# Tuning a nanobody against endonuclease YncB

The target is endonuclease YncB, a thermonuclease-family protein from Weeksellaceae.

Target sequence: MIKFYSLLLILLSSFCFSQYKVTRVIDGDTIEVLNNKKEKIRIRLAEIDCPEKGQNFSAKATKFTNDAVWNKTVEIEITSVDRYGRSIGKVYYNNKYLSAELVKKGLAIVYRKYSKDMKLIDLENKAKLKKIGIWSDPNFVIPEQFRKLKKKN

Starting nanobody: EVQLVESGGGLVQAGGSLRLSCAASGRTISTYTMGWFRQAPGKERTFVARILPSGSDIYYADSVKGRFTISRDNAKNTVYLQMNSLKPEDTAIYYCAADNQRDRSPDWNYWGQGTQVTVSS

Co-folded model of the target and the binder:
């Protein structure tokens, strides 16, 4: 009986994500963290896109992420490095998926090119129906399109 | 301010190997995240590999994983890219880049001038 629990604990520990200390929140979907060797990594939140600086709800998204994770230890699964060299990661705090919480509050849109997660899409649709956050603004421009308009000018 | 100079490019047949070097000067790279990028003719520059200051946390683009190896020698202020099993689609200008972990500036602050790698079929 005791040997079974010891073996199970070892197996469970092999599935833990890496832990990181959040030292700075840059904006709603970008944080800086330290790994266990105190090395800085900038993490772009996976699967979502928050409002850009200058868009409505940008400050609210930043505040939400700040209140959620700043100065805390979080679990991060770094899933890729994109073509620009940005580390893309899924961030978990208090057993919550940060990208999902932002979407639920209408503070981020689901980035459909890279997310096939139907749970995220459902959360976005619910926020749209209830006109939560971004979805309360009929003139809201998705962040990708907003960036393109800024480049042209 | 750090200056980066790549070397080791050249012409190689498919299946061959090359080792790129990136010599840094001006400042030590011991606290910098280092990376390699490449730009094929008529295409955008894209990520190849990156390595954190301690030599840990190495990531590769899917297109090079298993064939390329990034490494660093902080004592020599140098970063390497060992490229094995080269393919014609690896033909590009290869750039070394550095990211100052202690700076609030955007990712990848410093870039080299690039070195040409050409892989013939």
């Amino acid at each position: 009986m005791i040997k079974f629990y010891s073996l199970l604990l070892i197996l469970l520990s092999s599935f833990c994500f890496s832990q990181y200390k959040v030292t700075r929140v840059i904006d709603g979907d970008t944080i800086e963290v330290l790994n266990n060797k105190k090395e800085k990594i900038r993490i772009r939140l996976a699967e979502i896109d928050c409002p850009e600086k200058g868009q409505n709800f940008s400050a609210k998204a930043t505040k939400f992420t700040n209140d959620a994770v700043w100065n805390k230890t979080v679990e991060i699964e770094i899933t890729s490095v994109d073509r620009y060299g940005r580390s893309i990661g899924k961030v978990y705090y208090n057993n919550k998926y940060l990208s999902a919480e932002l979407v639920k509050k209408g503070l981020a849109i689901v980035y459909r090119k890279y997310s096939k997660d139907m749970k995220l899409i459902d959360l976005e649709n619910k926020a749209k129906l209830k006109k939560i956050g971004i979805w309360s603004d009929p003139n809201f421009v998705i962040p990708e399109q907003f960036r393109k308009l800024k480049k042209k000018n | 301010e750090v200056q980066l100079v790549e070397s080791g490019g050249g012409l190689v047949q498919a299946g061959g190997s090359l080792r790129l070097s990136c010599a840094a000067s001006g400042r030590t790279i011991s606290t910098y995240t280092m990376g390699w990028f490449r730009q094929a003719p008529g295409k955008e520059r894209t990520f190849v590999a990156r390595i954190l200051p301690s030599g840990s946390d190495i990531y590769y683009a899917d297109s090079v994983k298993g064939r390329f190896t990034i490494s660093r020698d902080n004592a020599k202020n140098t970063v390497y890219l060992q490229m094995n099993s080269l393919k014609p689609e690896d033909t590009a200008i290869y750039y070394c880049a550095a990211d100052n972990q202690r700076d609030r500036s955007p990712d990848w602050n410093y870039w080299g001038q690039g070195t040409q790698v050409t892989v013939s079929s």

Every structure and binding outcome here is a prediction from modeled complexes, not a measurement. Numbering runs sequentially along each chain rather than following an antibody scheme.

The nanobody sits against the target's strands and adjoining loops. Its framework residues Phe37, Glu44, Thr46 and Phe47 meet the target stretch from Val81 to Gly85. CDR2 gathers around target Glu39 and extends to Ile78, Val81 and Ser87, while CDR3 reaches target Lys40, Arg42 and Gly85.

This design is the first baseline. Each mutant is made from, and compared with, the current baseline.

## 1. Gln101His and Arg104Glu

With Gln101His and Arg104Glu applied in CDR3, binding is presumably maintained. His101 still rests against target Lys40 but loses glutamine's hydrogen bonds to it. Glu104 removes a like-charge pairing with target Arg24 without finding a steady partner. The effects may cancel, or both may be minor. The baseline stays.

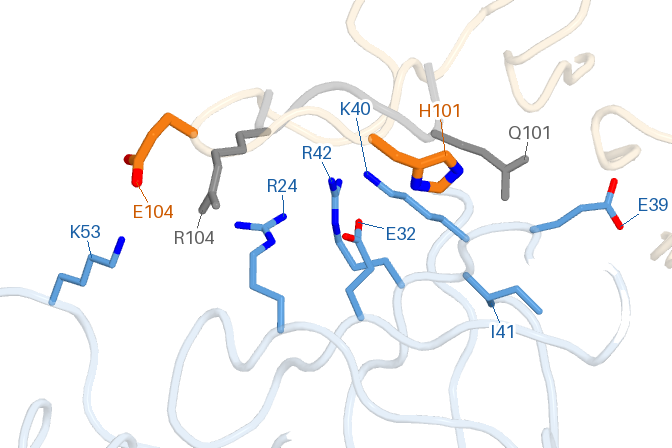
Gln101His and Arg104Glu near target Arg24 and Lys40, with old side chains gray, new ones orange and target residues blue. Each close-up shows one of several predicted models, with close polar atoms joined by dashes; the text follows the consensus of the predictions, so the two can differ.

## 2. Asp107Gln and Trp108Met

Summary for Asp107Gln and Trp108Met: a large predicted setback. Neutral Gln107 cannot keep aspartate's salt bridge to target Arg42 and only grazes Tyr84. Met108 loses the indole's packing and hydrogen bond at target Gly85. Either CDR3 loss could be responsible.

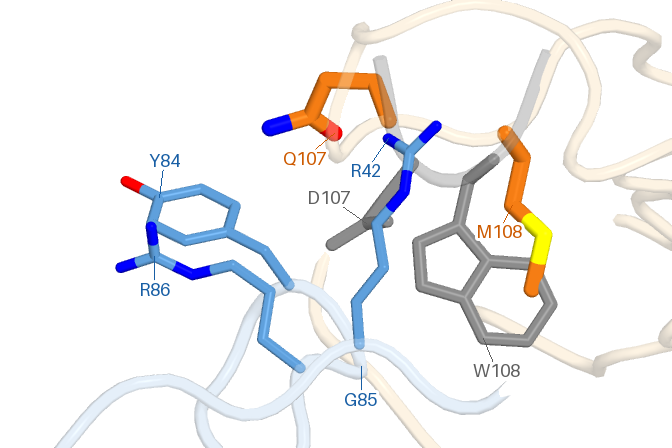
Asp107Gln and Trp108Met with target Arg42, Tyr84, Gly85 and Arg86.

## 3. Ser56Arg and Asp57Ala

Where Ser56Arg and Asp57Ala are made in CDR2, predicted affinity slips. Hydrogen bonds from Ser56 to target Glu39 and from Asp57 to target Asn35 disappear, and Arg56 brings positive charge near target Lys37. These costs may outweigh removing Asp57's negative charge from beside Glu39.

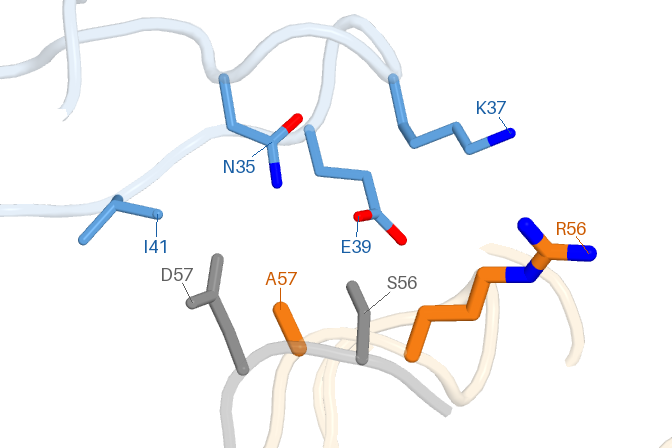
Ser56Arg and Asp57Ala with target Asn35, Lys37 and Glu39.

## 4. Ser56Tyr and Tyr59Asp

The short version for Ser56Tyr and Tyr59Asp: likely much worse binding. Tyr56 trades the hydrogen bond to target Glu39 for packing against Lys37. Tyr59 covers target Ile78 and Val81, whereas Asp59 reaches only Val81. A small charged group plausibly suits this hydrophobic patch poorly, though the paired mutations share the result.

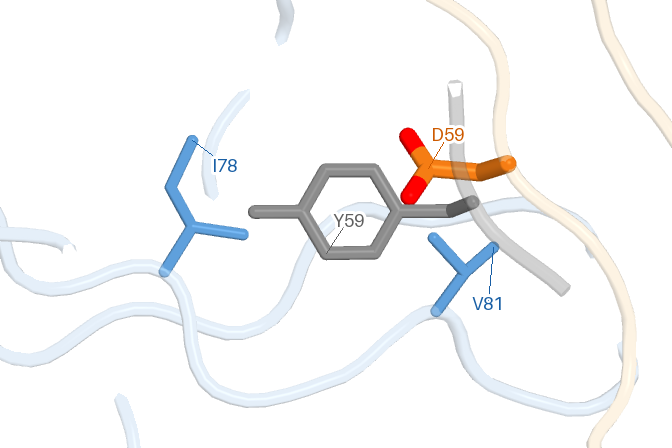
Tyr59Asp with target Ile78 and Val81.

## 5. Arg102Tyr and Arg104Trp

The likely effect of Arg102Tyr and Arg104Trp is that binding gets far weaker. In the baseline, Arg102 merely brushes target Lys40, and Arg104 lies against target Arg24. The mutant cannot be placed reliably, so contacts offer no explanation. The added aromatics might disturb CDR3's shape.

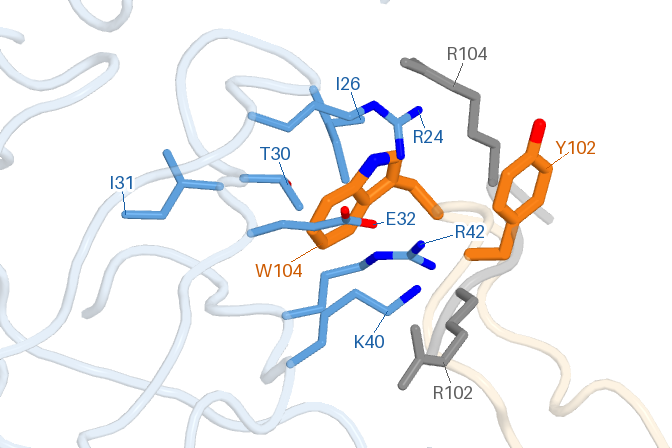
Arg102Tyr and Arg104Trp laid onto the baseline's pose, near target Arg24, Glu32, Lys40 and Arg42.

## 6. Asp103Trp

With Asp103Trp applied, binding is presumably reduced sharply. Asp103's backbone hydrogen bond to target Lys40 goes, and Trp103 finds no lasting contact. Binder Ser105 also loses its bond to target Arg42, but mutant 1 tolerates that loss. The contacts hardly explain so large a drop; the bulky indole may reshape the loop.

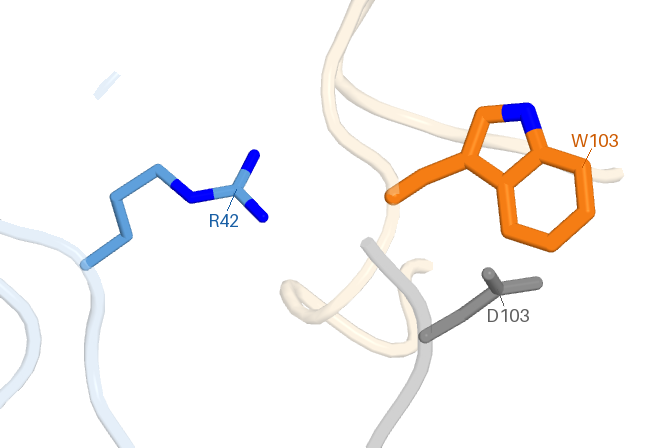
Asp103Trp near target Arg42, with the old binder laid onto the new pose.

## 7. Ser56Gly and Tyr59Trp

Summary for Ser56Gly and Tyr59Trp: a predicted improvement. Gly56 gives up the hydrogen bond to target Glu39, while Trp59 keeps target Ile78 and Val81 and spreads over Thr79 and Ser80. Broader packing is a plausible cause, although glycine could also ease the CDR2 turn. Both mutations enter the baseline.

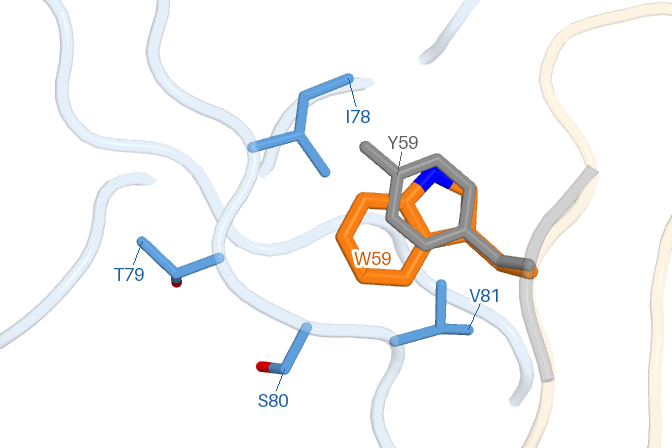
Tyr59Trp with target Ile78, Thr79, Ser80 and Val81.

## 8. Arg50Glu

Where Arg50Glu is made, predicted affinity falls steeply. Arg50, at the base of CDR2, hydrogen-bonds to target Ser87, and the mutant has no dependable pose. Glutamate is shorter, negative and unable to donate a hydrogen bond, so this site may need a long, positive donor.

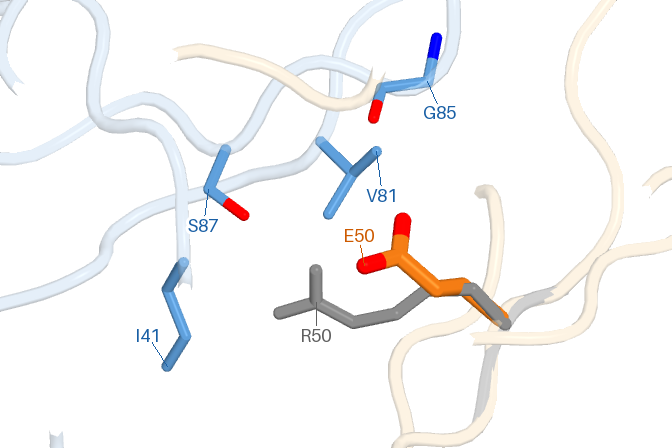
Arg50Glu laid onto the baseline's pose, with target Ile41, Val81, Gly85 and Ser87.

## 9. Pro53Gln and Ser54Ala

The short version for Pro53Gln and Ser54Ala: likely worse binding. Gln53 keeps proline's packing on target Glu39 and adds hydrogen bonds to Glu39 and Lys40. Ala54 retains the backbone bond to Glu39 but lacks serine's hydroxyl bond. Losing that hydroxyl, or proline's rigidity, may cost more than the new bonds repay.

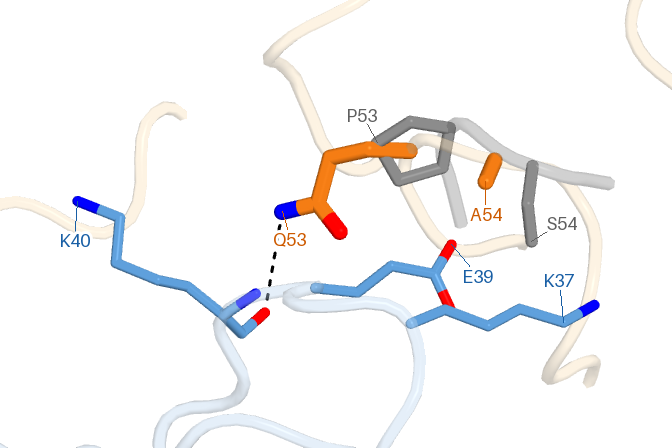
Pro53Gln and Ser54Ala with target Lys37, Glu39 and Lys40.

## 10. Ser54Asp

The likely effect of Ser54Asp is that binding gets much weaker. Ser54 holds target Glu39 through both backbone and side chain. No trustworthy pose emerges with aspartate, but replacing a hydrogen-bond donor with a carboxylate beside another carboxylate probably causes repulsion.

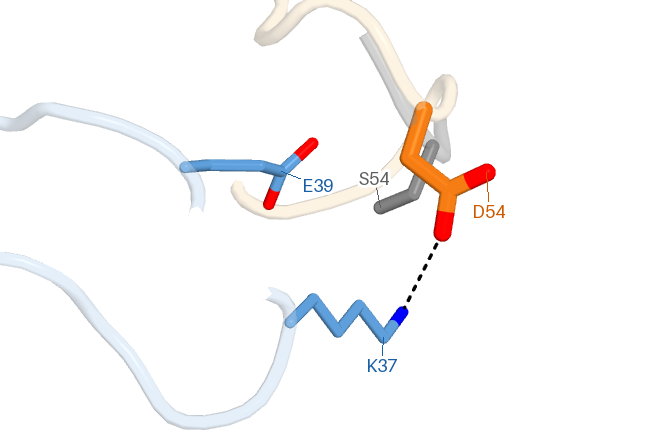
Ser54Asp with target Lys37 and Glu39.

## 11. Leu52Tyr and Trp59Tyr

With Leu52Tyr and Trp59Tyr applied, binding is presumably greatly reduced. Leu52 nestles against target Glu39 and Ile41, whereas Tyr52 keeps only Ile41. Coverage at binder position 59 shrinks from target Ile78 through Val81 to Val81 alone. Since Tyr59 reaches Ile78 in the starting design, the larger residue at 52 may be shifting CDR2.

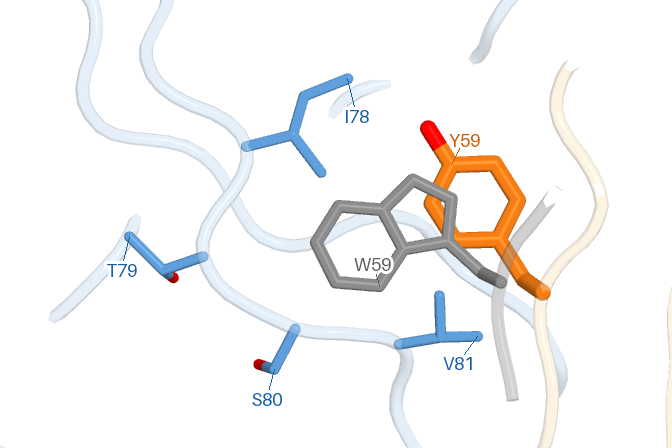
Trp59Tyr with target Ile78, Thr79, Ser80 and Val81.

## 12. Ser54Glu and Asp103Arg

Summary for Ser54Glu and Asp103Arg: a major predicted setback. In this baseline, Ser54 bonds to target Glu39 and Asp103 sits near the like-charged target Glu32. The mutant's placement is uncertain, leaving no contacts to read. An acid at 54 could suffice to explain the result, as mutant 10 suggests, so Arg103 cannot be judged separately.

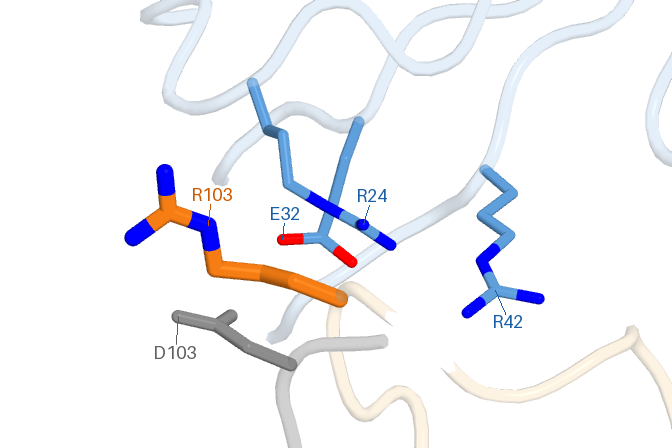
Asp103Arg with target Arg24, Glu32 and Arg42.

## 13. Arg50Lys

Where Arg50Lys is made, predicted affinity climbs. Lysine preserves the positive charge and the hydrogen bond to target Ser87, while adding packing against Val81 and a bond to Gly85's backbone. Its slimmer tip may fit better than arginine's. The gain comes even though binder Trp59 withdraws from target Thr79 and Ser80, and binder Asp57 sits close to target Glu39. Lys50 joins the baseline.

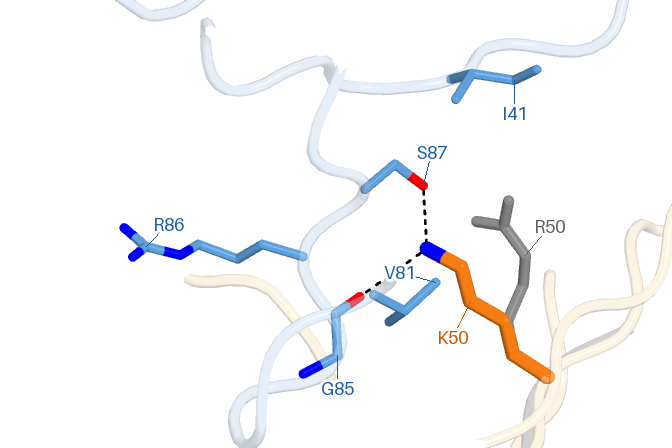
Arg50Lys with target Ile41, Val81, Gly85 and Ser87.

## 14. Asp103Leu

The short version for Asp103Leu: likely no change in binding. Asp103 now only skims target Arg42, and Leu103 has no stable partner. The acid seems dispensable here, so the earlier drop with tryptophan may reflect its bulk or the different baseline. Asp103 stays.

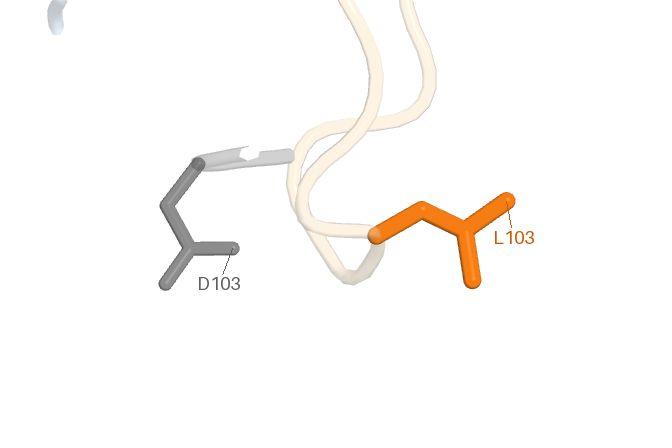
Asp103Leu, with the old binder laid onto the new pose and no target residue close enough to draw.

## 15. Gln101Tyr

The likely effect of Gln101Tyr is that binding gets neither stronger nor weaker. Like glutamine, tyrosine leans on target Lys40, and it adds packing and a backbone hydrogen bond with Arg42. These bring no evident benefit, which, together with mutant 1, suggests a tolerant position. Gln101 stays.

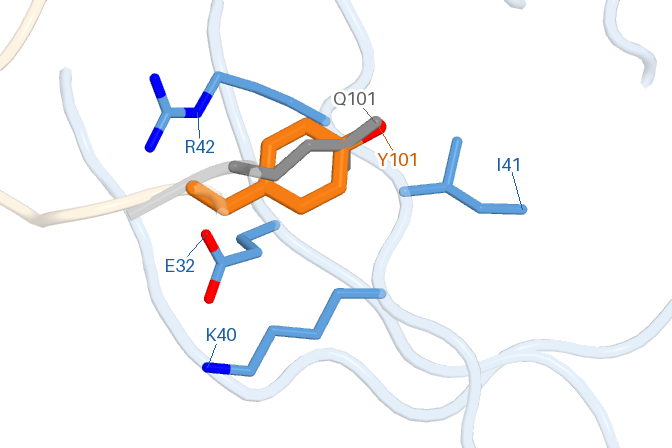
Gln101Tyr with target Glu32, Lys40, Ile41 and Arg42.

## The resulting design

The best design is mutant 13, carrying Arg50Lys, Ser56Gly and Tyr59Trp, all in CDR2. It is predicted to bind better than the start, with a confidently modeled interface.

Final sequence: EVQLVESGGGLVQAGGSLRLSCAASGRTISTYTMGWFRQAPGKERTFVAKILPSGGDIWYADSVKGRFTISRDNAKNTVYLQMNSLKPEDTAIYYCAADNQRDRSPDWNYWGQGTQVTVSS

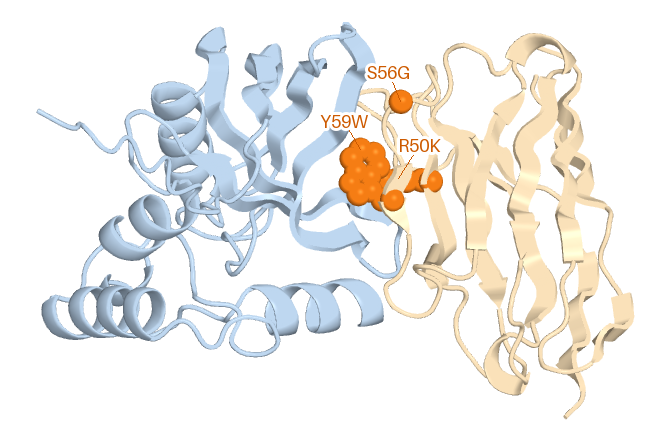
The final complex, with the target pale blue, the binder pale orange and side chains that differ from the start as orange spheres.

## What the target wants from a binder

In CDR2, the predictions favor lysine at binder position 50, reaching target Val81, Gly85 and Ser87, and a small hydrogen-bond donor, serine, at 54 facing target Glu39. They also favor tryptophan at 59 over target Ile78 and Val81, together with glycine at 56. Leu52 and Pro53 are worth retaining beside target Glu39, though each is changed only as part of a pair.

In CDR3, the models support keeping acidic Asp107 opposite target Arg42 and aromatic Trp108 against the target's Tyr84–Gly85 backbone, again on paired evidence. Binder position 101 accepts several side chains, and 103 accepts leucine. The framework contacts, including binder Glu44's salt bridge to target Arg83 and Phe47's backbone bond to it, persist but are never tested by mutation.

The predictions argue against acids at binder positions 50 and 54 and tryptophan at 103. Less directly, they disfavor an acid at 59, large side chains at 52 or 56, and aromatics at both 102 and 104.